# A minibinder interface on *Nocardiopsis* GrpE

The starting design was a 66-residue minibinder that laid two helices and their connecting loop against the strands and loops of GrpE, a nucleotide exchange factor from *Nocardiopsis*. All binding outcomes described here rest on scoring the interfaces of predicted structures, and neither structures nor outcomes were measured.

Target sequence: MNPDEPVAPPETETDPCQEALTRLGQLQDLFVRRLSEDRDKRHLIEDLSDRLRAAEDGVVQEYLTPFVIGAARIIDRIDARAFTEAEAGHPPGSPGEQHLAFVRSLGSELVSLLEQHGVEQVRARVDDPFDPHLHDMVHLHGARAAHGSLRVHAVLRRGFQYRSRLLRPVRVVASVAAEGTEHPAP

Starting binder: MRRYEELIELLIEVAEALSEEDFKIYLQNKLDFTEDDSEVYRVLRAALEYYEENGDFDLLDLLERR

Backbone model:
């Protein structure tokens, strides 16, 4: 048994083990460098994307927003006239009712023109939940310090947005939801 | 300017009606849609800064600080 040591691992074990460890270290170093480069590329792509978004936002704010605000002011005047004519209670088929229909058609055409260019109205209906991101509350109707959700009580002025960018909030009157009256009166 | 007093009264009512989180959003939105060089903007800015620091409003003190 003396010339036969316990079967050593293949003679190449010590040499291949050292060579394998060296190669694993080299591979590890290469892998780390590749990961750093990929991370750097992702950071660059993120930076370029952020800069592009900022430039696009600047164009929207500098050029589109003032145009839309000007158009919205015209729409506000049309809405005010339509409100006045509706309150007059013109008989069906009268010249007054034809005038109201014309005024409303102008408003619809101008809104449609904005929509064709990606400018949409912000949704607001009576009894919608009040949303501080989209609604500008200028009056609180029946405000007692009540707990409960605020609701849209009246819509005073349309809001407009472009691709999720708010250009003008909806002007509203809000109120506290009537559900606070479900409790027995104190 | 009477609109000042009305604005302060509105802000107090809204602050009582909204959660702290929603009120900050509301006030920030009013700032975003008010012209930067107006006196109204300065009042709103001061109100937001005061509220973020203190968690409440004392809008009369804010008016005196402007």

In helix 1 of the binder, Leu10, Val14 and Ala17 rested on GrpE's Val138, Met137 and Leu150, respectively. The binder's loop residue Leu18 lay against the target's Phe130 and Leu150.

In helix 2, Asp22 touched the target's Pro132, while Ile25 and Asn29 engaged Pro132 and His133, the asparagine through hydrogen bonds to their backbone. Tyr26 lay against GrpE's Phe130 and Met137 and hydrogen-bonded to the Met137 backbone. Lys30 formed a salt bridge with the target's Asp136, and Phe33 covered its Leu166–Pro169 stretch.

Each trial was compared with the parent sequence, the best design up to that point. Throughout, residues numbered 130 and above belong to the target, and those with lower numbers to the binder.

## Helix 2 and the preceding loop

The first trial, p.Asn29Asp/p.Lys30Tyr/p.Phe33Gln, scored far below the parent sequence. No reliable pose emerged, so only the former contacts offered clues. The swaps removed the amide that donated hydrogen bonds to the target backbone, the charge paired with Asp136 and the ring covering Leu166–Pro169. Any of these losses could have contributed.

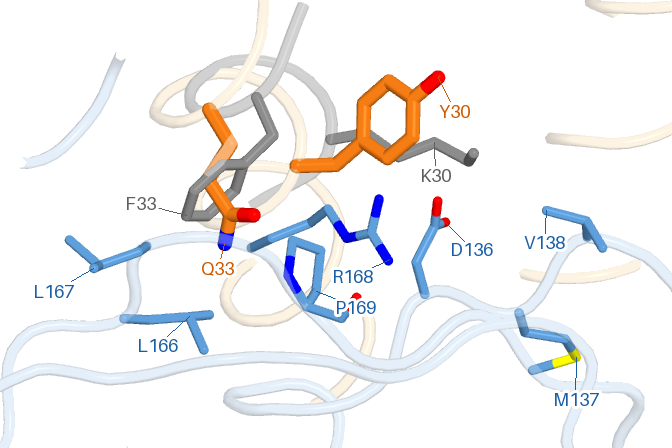
The variant's p.Phe33Gln and p.Lys30Tyr laid onto the earlier pose near Asp136 and Leu166–Pro169, with old side chains gray, new ones orange and target residues blue. These views use one predicted model apiece and draw its polar contacts as dashes; only those that persist from model to model count as bonds in the text.

Predicted binding was reduced by p.Asp22Glu/p.Ile25Glu/p.Tyr26Phe. Glu22 made no stable contact, although Glu25 hydrogen-bonded to His133. Phe26 stayed against Phe130 and Met137 but, lacking a hydroxyl, lost the bond to the Met137 backbone. Elsewhere, Ala17 left Leu150 and Leu18 left Phe130. The added contacts apparently did not offset these losses.

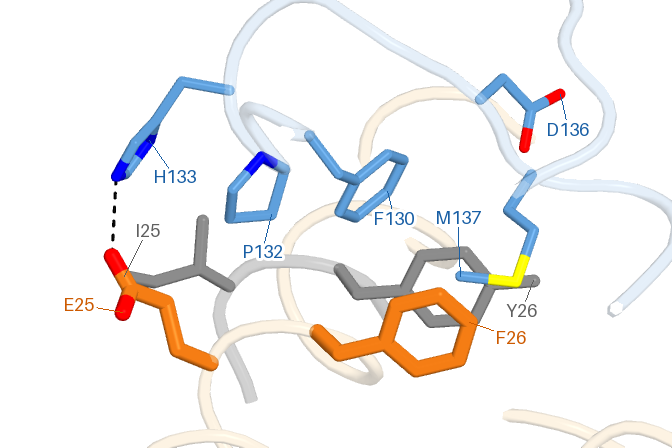
Close-up of p.Tyr26Phe and p.Ile25Glu with the target's Phe130, Pro132, His133, Asp136 and Met137.

With p.Leu18Tyr/p.Lys30Arg, predicted binding was essentially unchanged, and the parent sequence was retained. Arg30 preserved the salt bridge to Asp136, as another long, positive side chain might be expected to. Tyr18 exchanged Leu150 for Pro132 and hydrogen-bonded to the Phe130 backbone. Glu9 gained a salt bridge to Arg144, but Val14 and Tyr26 no longer packed against Met137, so gains and losses may have cancelled.

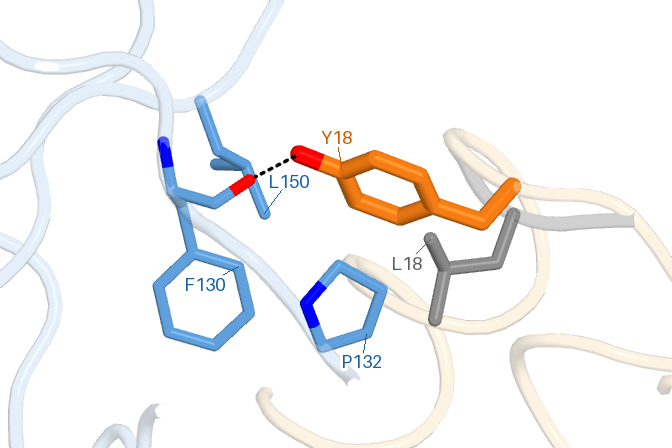
The p.Leu18Tyr swap beside Phe130, Pro132 and Leu150, with the old binder laid onto the new pose.

The pair p.Ile25Leu/p.Lys30Ala was predicted to impair binding severely. The variant could not be placed with confidence. Leucine retained the greasy character of the residue facing Pro132 and His133, whereas alanine could neither reach nor complement Asp136. The missing salt bridge was therefore the likelier cause.

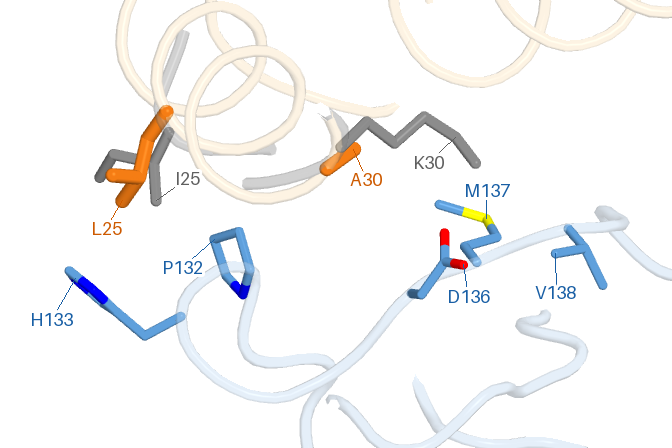
Close-up of p.Ile25Leu and p.Lys30Ala with Pro132, His133 and Asp136–Val138.

## Around the Met137 strand

The fifth trial introduced p.Val14Gln/p.Asp22Glu and scored below the parent sequence. Gln14 maintained contact with Met137 and added a bond to its backbone, while Glu22 still touched Pro132. Tyr26, however, shifted its packing from Met137 to Pro132 and bonded to Asp136. The longer glutamine may have competed with the tyrosine for room at Met137.

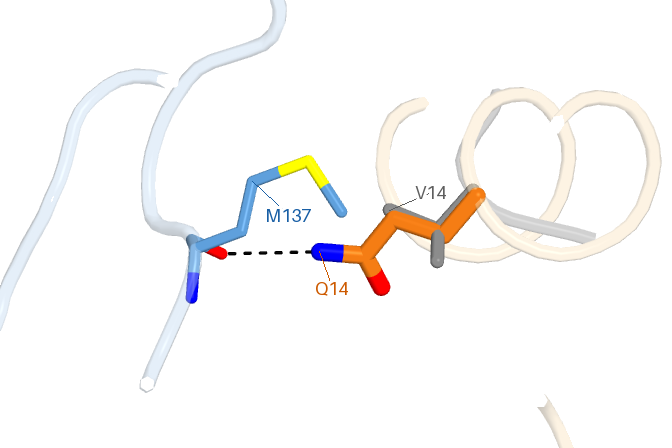
The p.Val14Gln swap beside the target's Met137.

Predicted binding fell sharply with p.Asp22Ser/p.Lys30Ala/p.Phe33Leu. There was no dependable pose to inspect. Besides shortening the residue beside Pro132, the swaps again removed the partner of Asp136 and replaced the flat ring over Leu166–Pro169 with a smaller, branched group. The effect of Leu33 could not be separated from that of the lost charge.

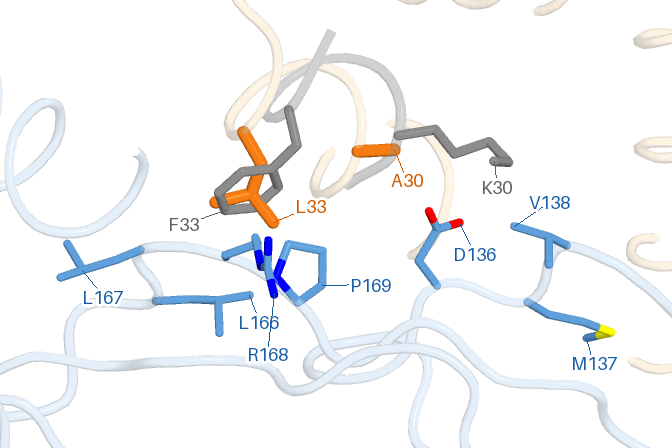
The variant's p.Phe33Leu and p.Lys30Ala laid onto the earlier pose, with Asp136–Val138 and Leu166–Pro169.

Three enlargements, p.Leu10Phe/p.Ala17Leu/p.Asn29Trp, were predicted to impair binding. Phe10 extended from Val138 across Met137–Leu140, and Leu17 reached Leu140 and Val176 as well as Leu150. Trp29 lay against Leu166, giving up the asparagine's bonds to Pro132 and His133. Wider hydrophobic contact was thus not sufficient, perhaps because the bulky side chains fitted poorly together.

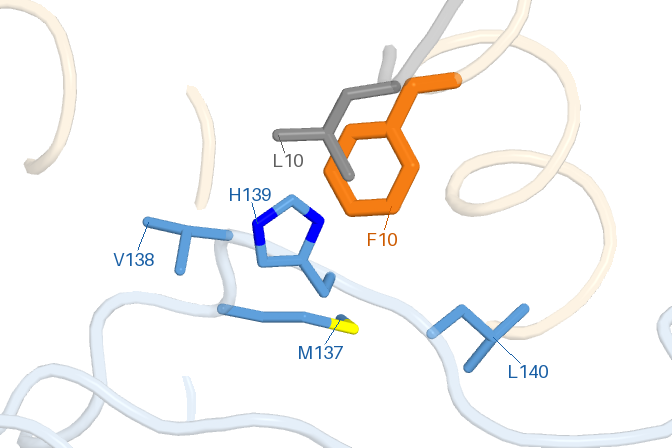
Close-up of p.Leu10Phe with the target's Met137, Val138, His139 and Leu140.

The variant p.Asn29Thr/p.Lys30Ile scored far below the parent sequence. Its placement on the target was uncertain. Isoleucine offered Asp136 no charge, and threonine may have been too short to reproduce the bonds to Pro132 and His133. Both residues also branch at the β-carbon, which tends to disfavor a helix.

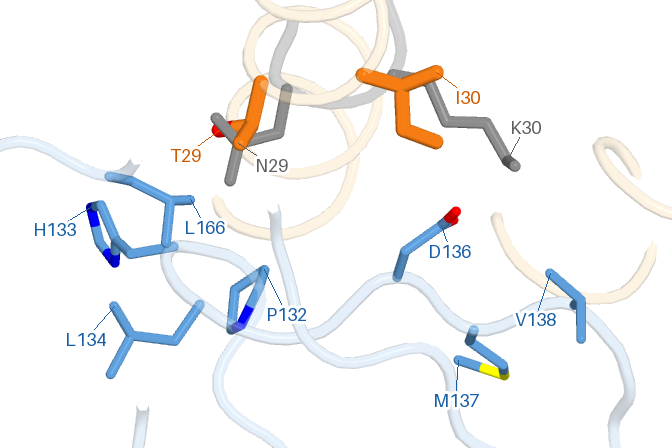
The variant's p.Lys30Ile and p.Asn29Thr laid onto the earlier pose near Pro132–Leu134, Asp136–Val138 and Leu166.

In the ninth trial, p.Leu10Ile/p.Asp22Met/p.Ile25Val greatly reduced predicted binding. Ile10 only grazed Met137 and Val138, where leucine had sat firmly on the valine. Met22 and Val25 kept their predecessors' contacts, and Glu16 gained a salt bridge to Arg144. Looser packing at position 10 may have mattered, but the contacts did not account for so large a drop.

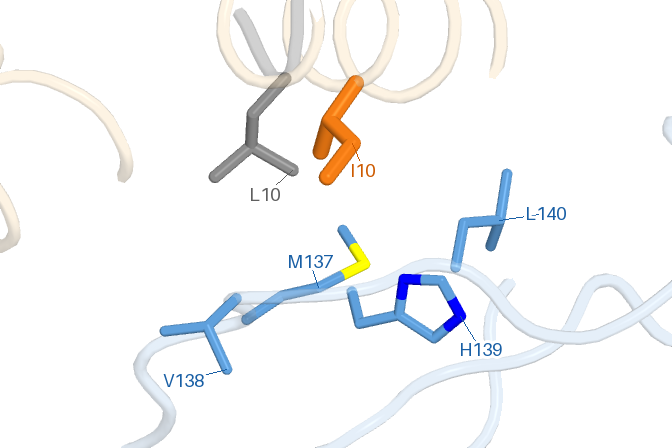
The p.Leu10Ile swap alongside the Met137–Leu140 stretch.

## The aromatic side chains and their neighbors

A large loss of binding was predicted for p.Leu18Trp/p.Ile25Phe/p.Phe33Asn. No convincing complex was obtained. Large rings may have crowded the sites at Phe130 and His133, while the small, polar asparagine was a poor chemical match for the leucines and proline beneath Phe33.

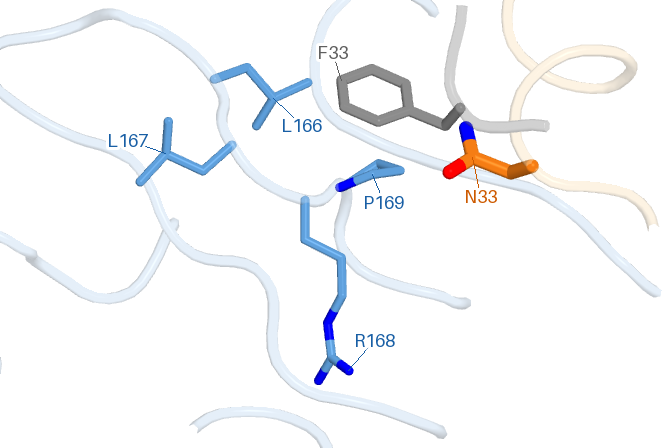
Close-up of p.Phe33Asn with Leu166, Leu167, Arg168 and Pro169.

The combination p.Glu13Asp/p.Tyr26Leu/p.Phe33His also scored far below the parent sequence. It yielded no trustworthy pose. Glu13 had only brushed Leu140, so suspicion fell mainly on the other swaps. Leu26 could not hydrogen-bond through its side chain to Met137, and His33 presented a smaller, more polar ring to Leu166–Pro169.

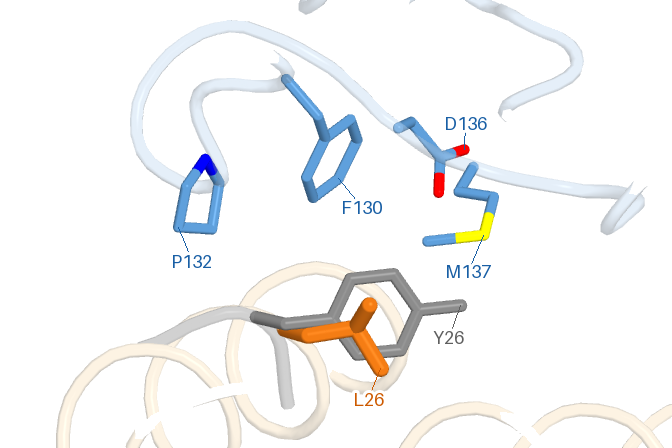
The p.Tyr26Leu swap with Phe130, Pro132, Asp136 and Met137.

## The loops bearing His133 and Arg144

Predicted binding was improved by p.Glu13Ala/p.Ile25Ala, and this variant became the parent sequence. Ala13 lay against Arg144, which now formed a salt bridge with Glu16. Ala25 still met Pro132 and His133, showing that a methyl group could make that contact, although Asn29 lost its bonds to their backbone. Small, helix-favoring residues may have allowed a closer fit, but neither swap was tested alone.

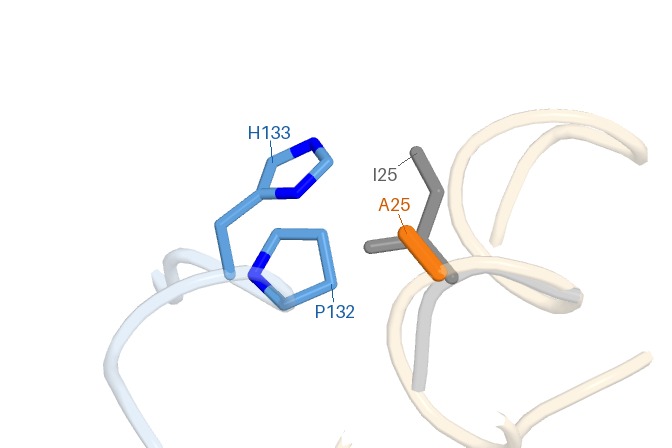
Close-up of p.Ile25Ala beside Pro132 and His133.

Against this new parent sequence, p.Glu16Arg/p.Leu18Pro/p.Tyr26Lys was predicted to impair binding heavily. The pose could not be established. Arg16 put a positive charge where glutamate had paired with Arg144, proline constrained the loop that had supplied leucine to Phe130 and Leu150, and lysine removed the ring facing Met137.

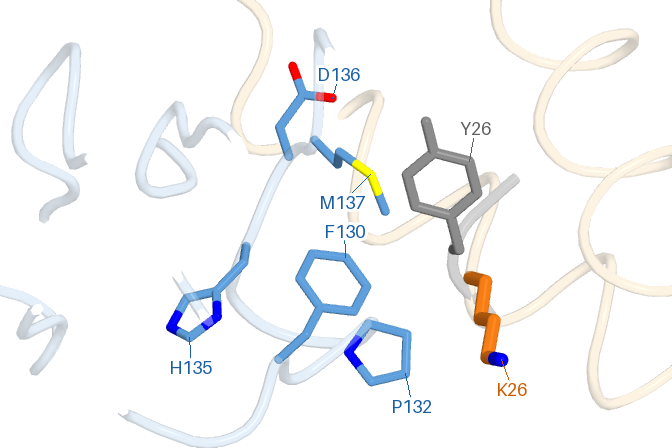
The variant's p.Tyr26Lys laid onto the earlier pose, with Phe130, Pro132 and His135–Met137.

The fourteenth trial, p.Leu18Glu/p.Asn29Gly, left predicted binding much reduced. Again no pose was credible. Glutamate would have brought a charge to the hydrophobic Phe130 and Leu150. Asn29 by then made only glancing contacts around Pro132–His135, but glycine could have destabilized helix 2 itself.

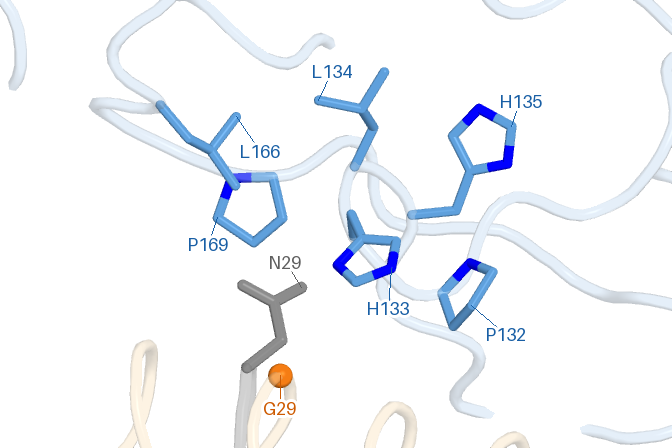
The variant's p.Asn29Gly laid onto the earlier pose near Pro132–His135, Leu166 and Pro169.

With p.Ala13Arg/p.Leu18Val/p.Lys30Glu, the design scored far below the parent sequence. The binder shifted, and Glu30 lay close to the like-charged Asp136, suggesting repulsion where there had been attraction. Arg13 met Leu140 instead of Arg144, and Val18 touched Pro132 instead of Phe130 and Leu150. The Glu16 salt bridge disappeared, as did the contacts of Val14 with Met137 and Ala25 with Pro132.

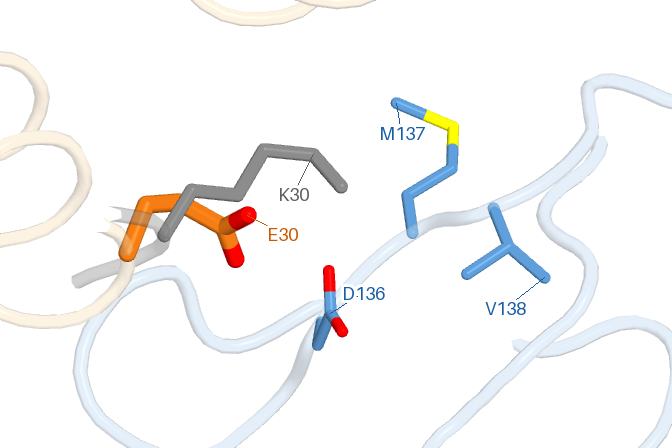
Close-up of p.Lys30Glu with Asp136, Met137 and Val138.

## The surfaces around Pro132 and Leu150

The swaps p.Asp22Asn/p.Ala25Leu/p.Asn29Leu left predicted binding about level and were not carried forward. Asn22 and Leu25 preserved the contacts at Pro132 and His133. Leu29 replaced the asparagine's light touch with packing against His133, His135, Asp136 and Pro169, while Tyr26 lost Phe130. The tolerance of Leu25 here supported the inference that losing Lys30 had been the main problem in the fourth trial.

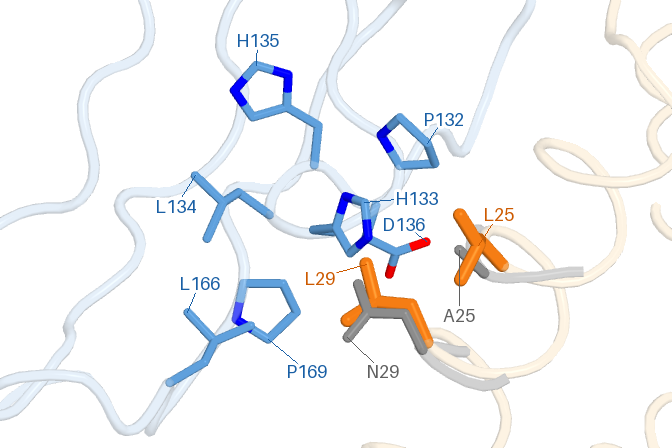
The p.Asn29Leu and p.Ala25Leu swaps with Pro132–Asp136, Leu166 and Pro169.

Predicted binding dropped steeply with p.Glu16Ala/p.Leu18Phe/p.Tyr26Phe. Phe18 kept Phe130 and Leu150 and added Pro132, but Ala16 gave up the Arg144 salt bridge. Leu10 also left His139, and Ala25 left Pro132. As in the second trial, Phe26 retained the ring's contacts without the bond to Met137, consistent with a role for the tyrosine hydroxyl.

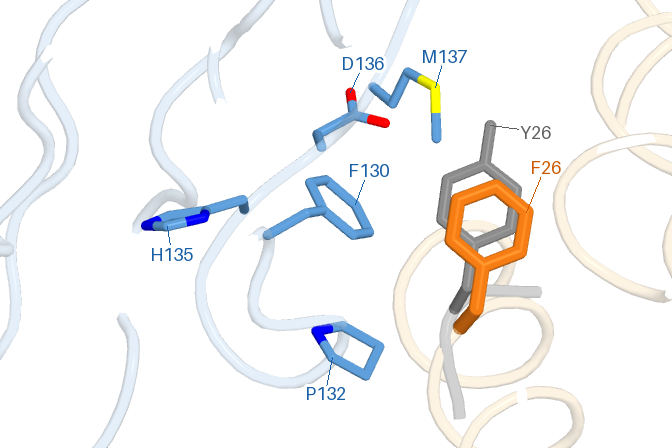
Close-up of p.Tyr26Phe with Phe130, Pro132 and His135–Met137.

The variant p.Val14Ala/p.Ala17Val/p.Asn29Leu scored above the parent sequence and replaced it. Ala14 made only slight contact with Met137, whereas Val17 reached Val176 in addition to Leu150. Leu29 again settled against His133, His135, Asp136 and Pro169. Moderately larger hydrophobic groups probably filled these two sites better, although Leu29 had brought no net gain with its earlier companions and no swap could be credited individually.

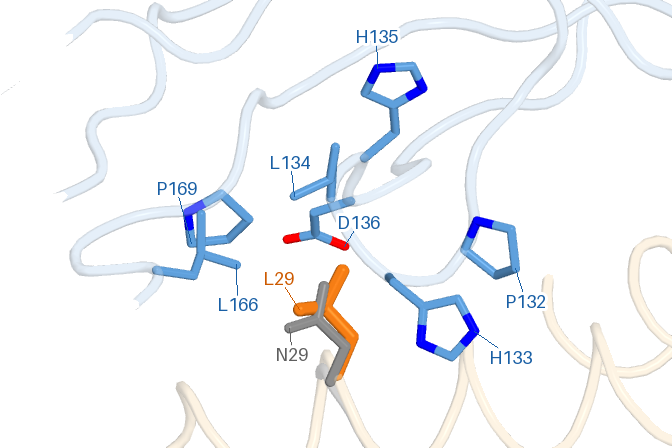
Close-up of p.Asn29Leu with Pro132–Asp136, Leu166 and Pro169.

## What GrpE asks of a binder

The best design overall carried p.Glu13Ala/p.Val14Ala/p.Ala17Val/p.Ile25Ala/p.Asn29Leu. It scored above the starting design, and its interface was predicted with confidence.

Final binder: MRRYEELIELLIAAAEVLSEEDFKAYLQLKLDFTEDDSEVYRVLRAALEYYEENGDFDLLDLLERR

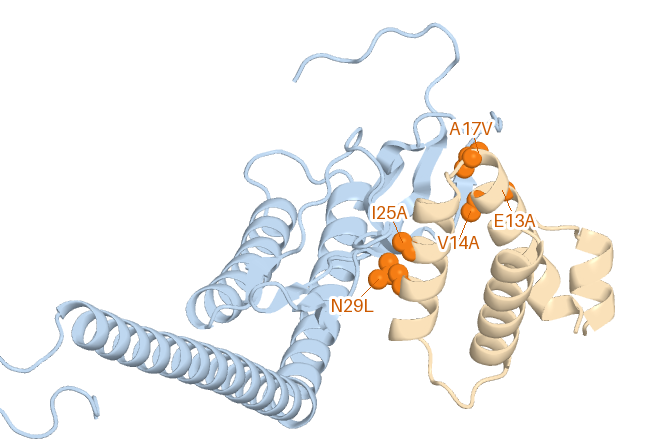
The final complex, with the target pale blue, the binder pale orange and side chains that differ from the start shown as orange spheres.

The predictions favored keeping three features of helix 2, although each was only ever changed alongside other positions. Position 30 called for a positive charge facing Asp136: arginine was tolerated, but every neutral or acidic replacement accompanied a large predicted loss. Position 26 favored tyrosine, with a ring for Phe130 and Met137 and a hydroxyl for the Met137 backbone. Position 33 favored phenylalanine over Leu166–Pro169, as no variant lacking it had a reliable pose.

Around these, the predictions favored modest hydrophobic side chains: Leu10 along Met137–His139, Val17 against Leu150 and Val176, Leu18 against Phe130 and Leu150, and Leu29 between His133 and Pro169. Alanine sufficed at positions 13, 14 and 25. Tyr18, Asn22 and Leu25 were tolerated in particular combinations. Glu16 was retained, but in the final model it bonded to His147 backbone to backbone, so its earlier salt bridge did not appear essential.

The predictions argued against like charges beside Asp136 or Arg144, charge or proline at position 18, glycine within helix 2, and several bulky swaps at once. Additional contacts alone did not ensure better predicted binding, and both improved designs left Tyr26, Lys30 and Phe33 in place while adjusting the side chains around them.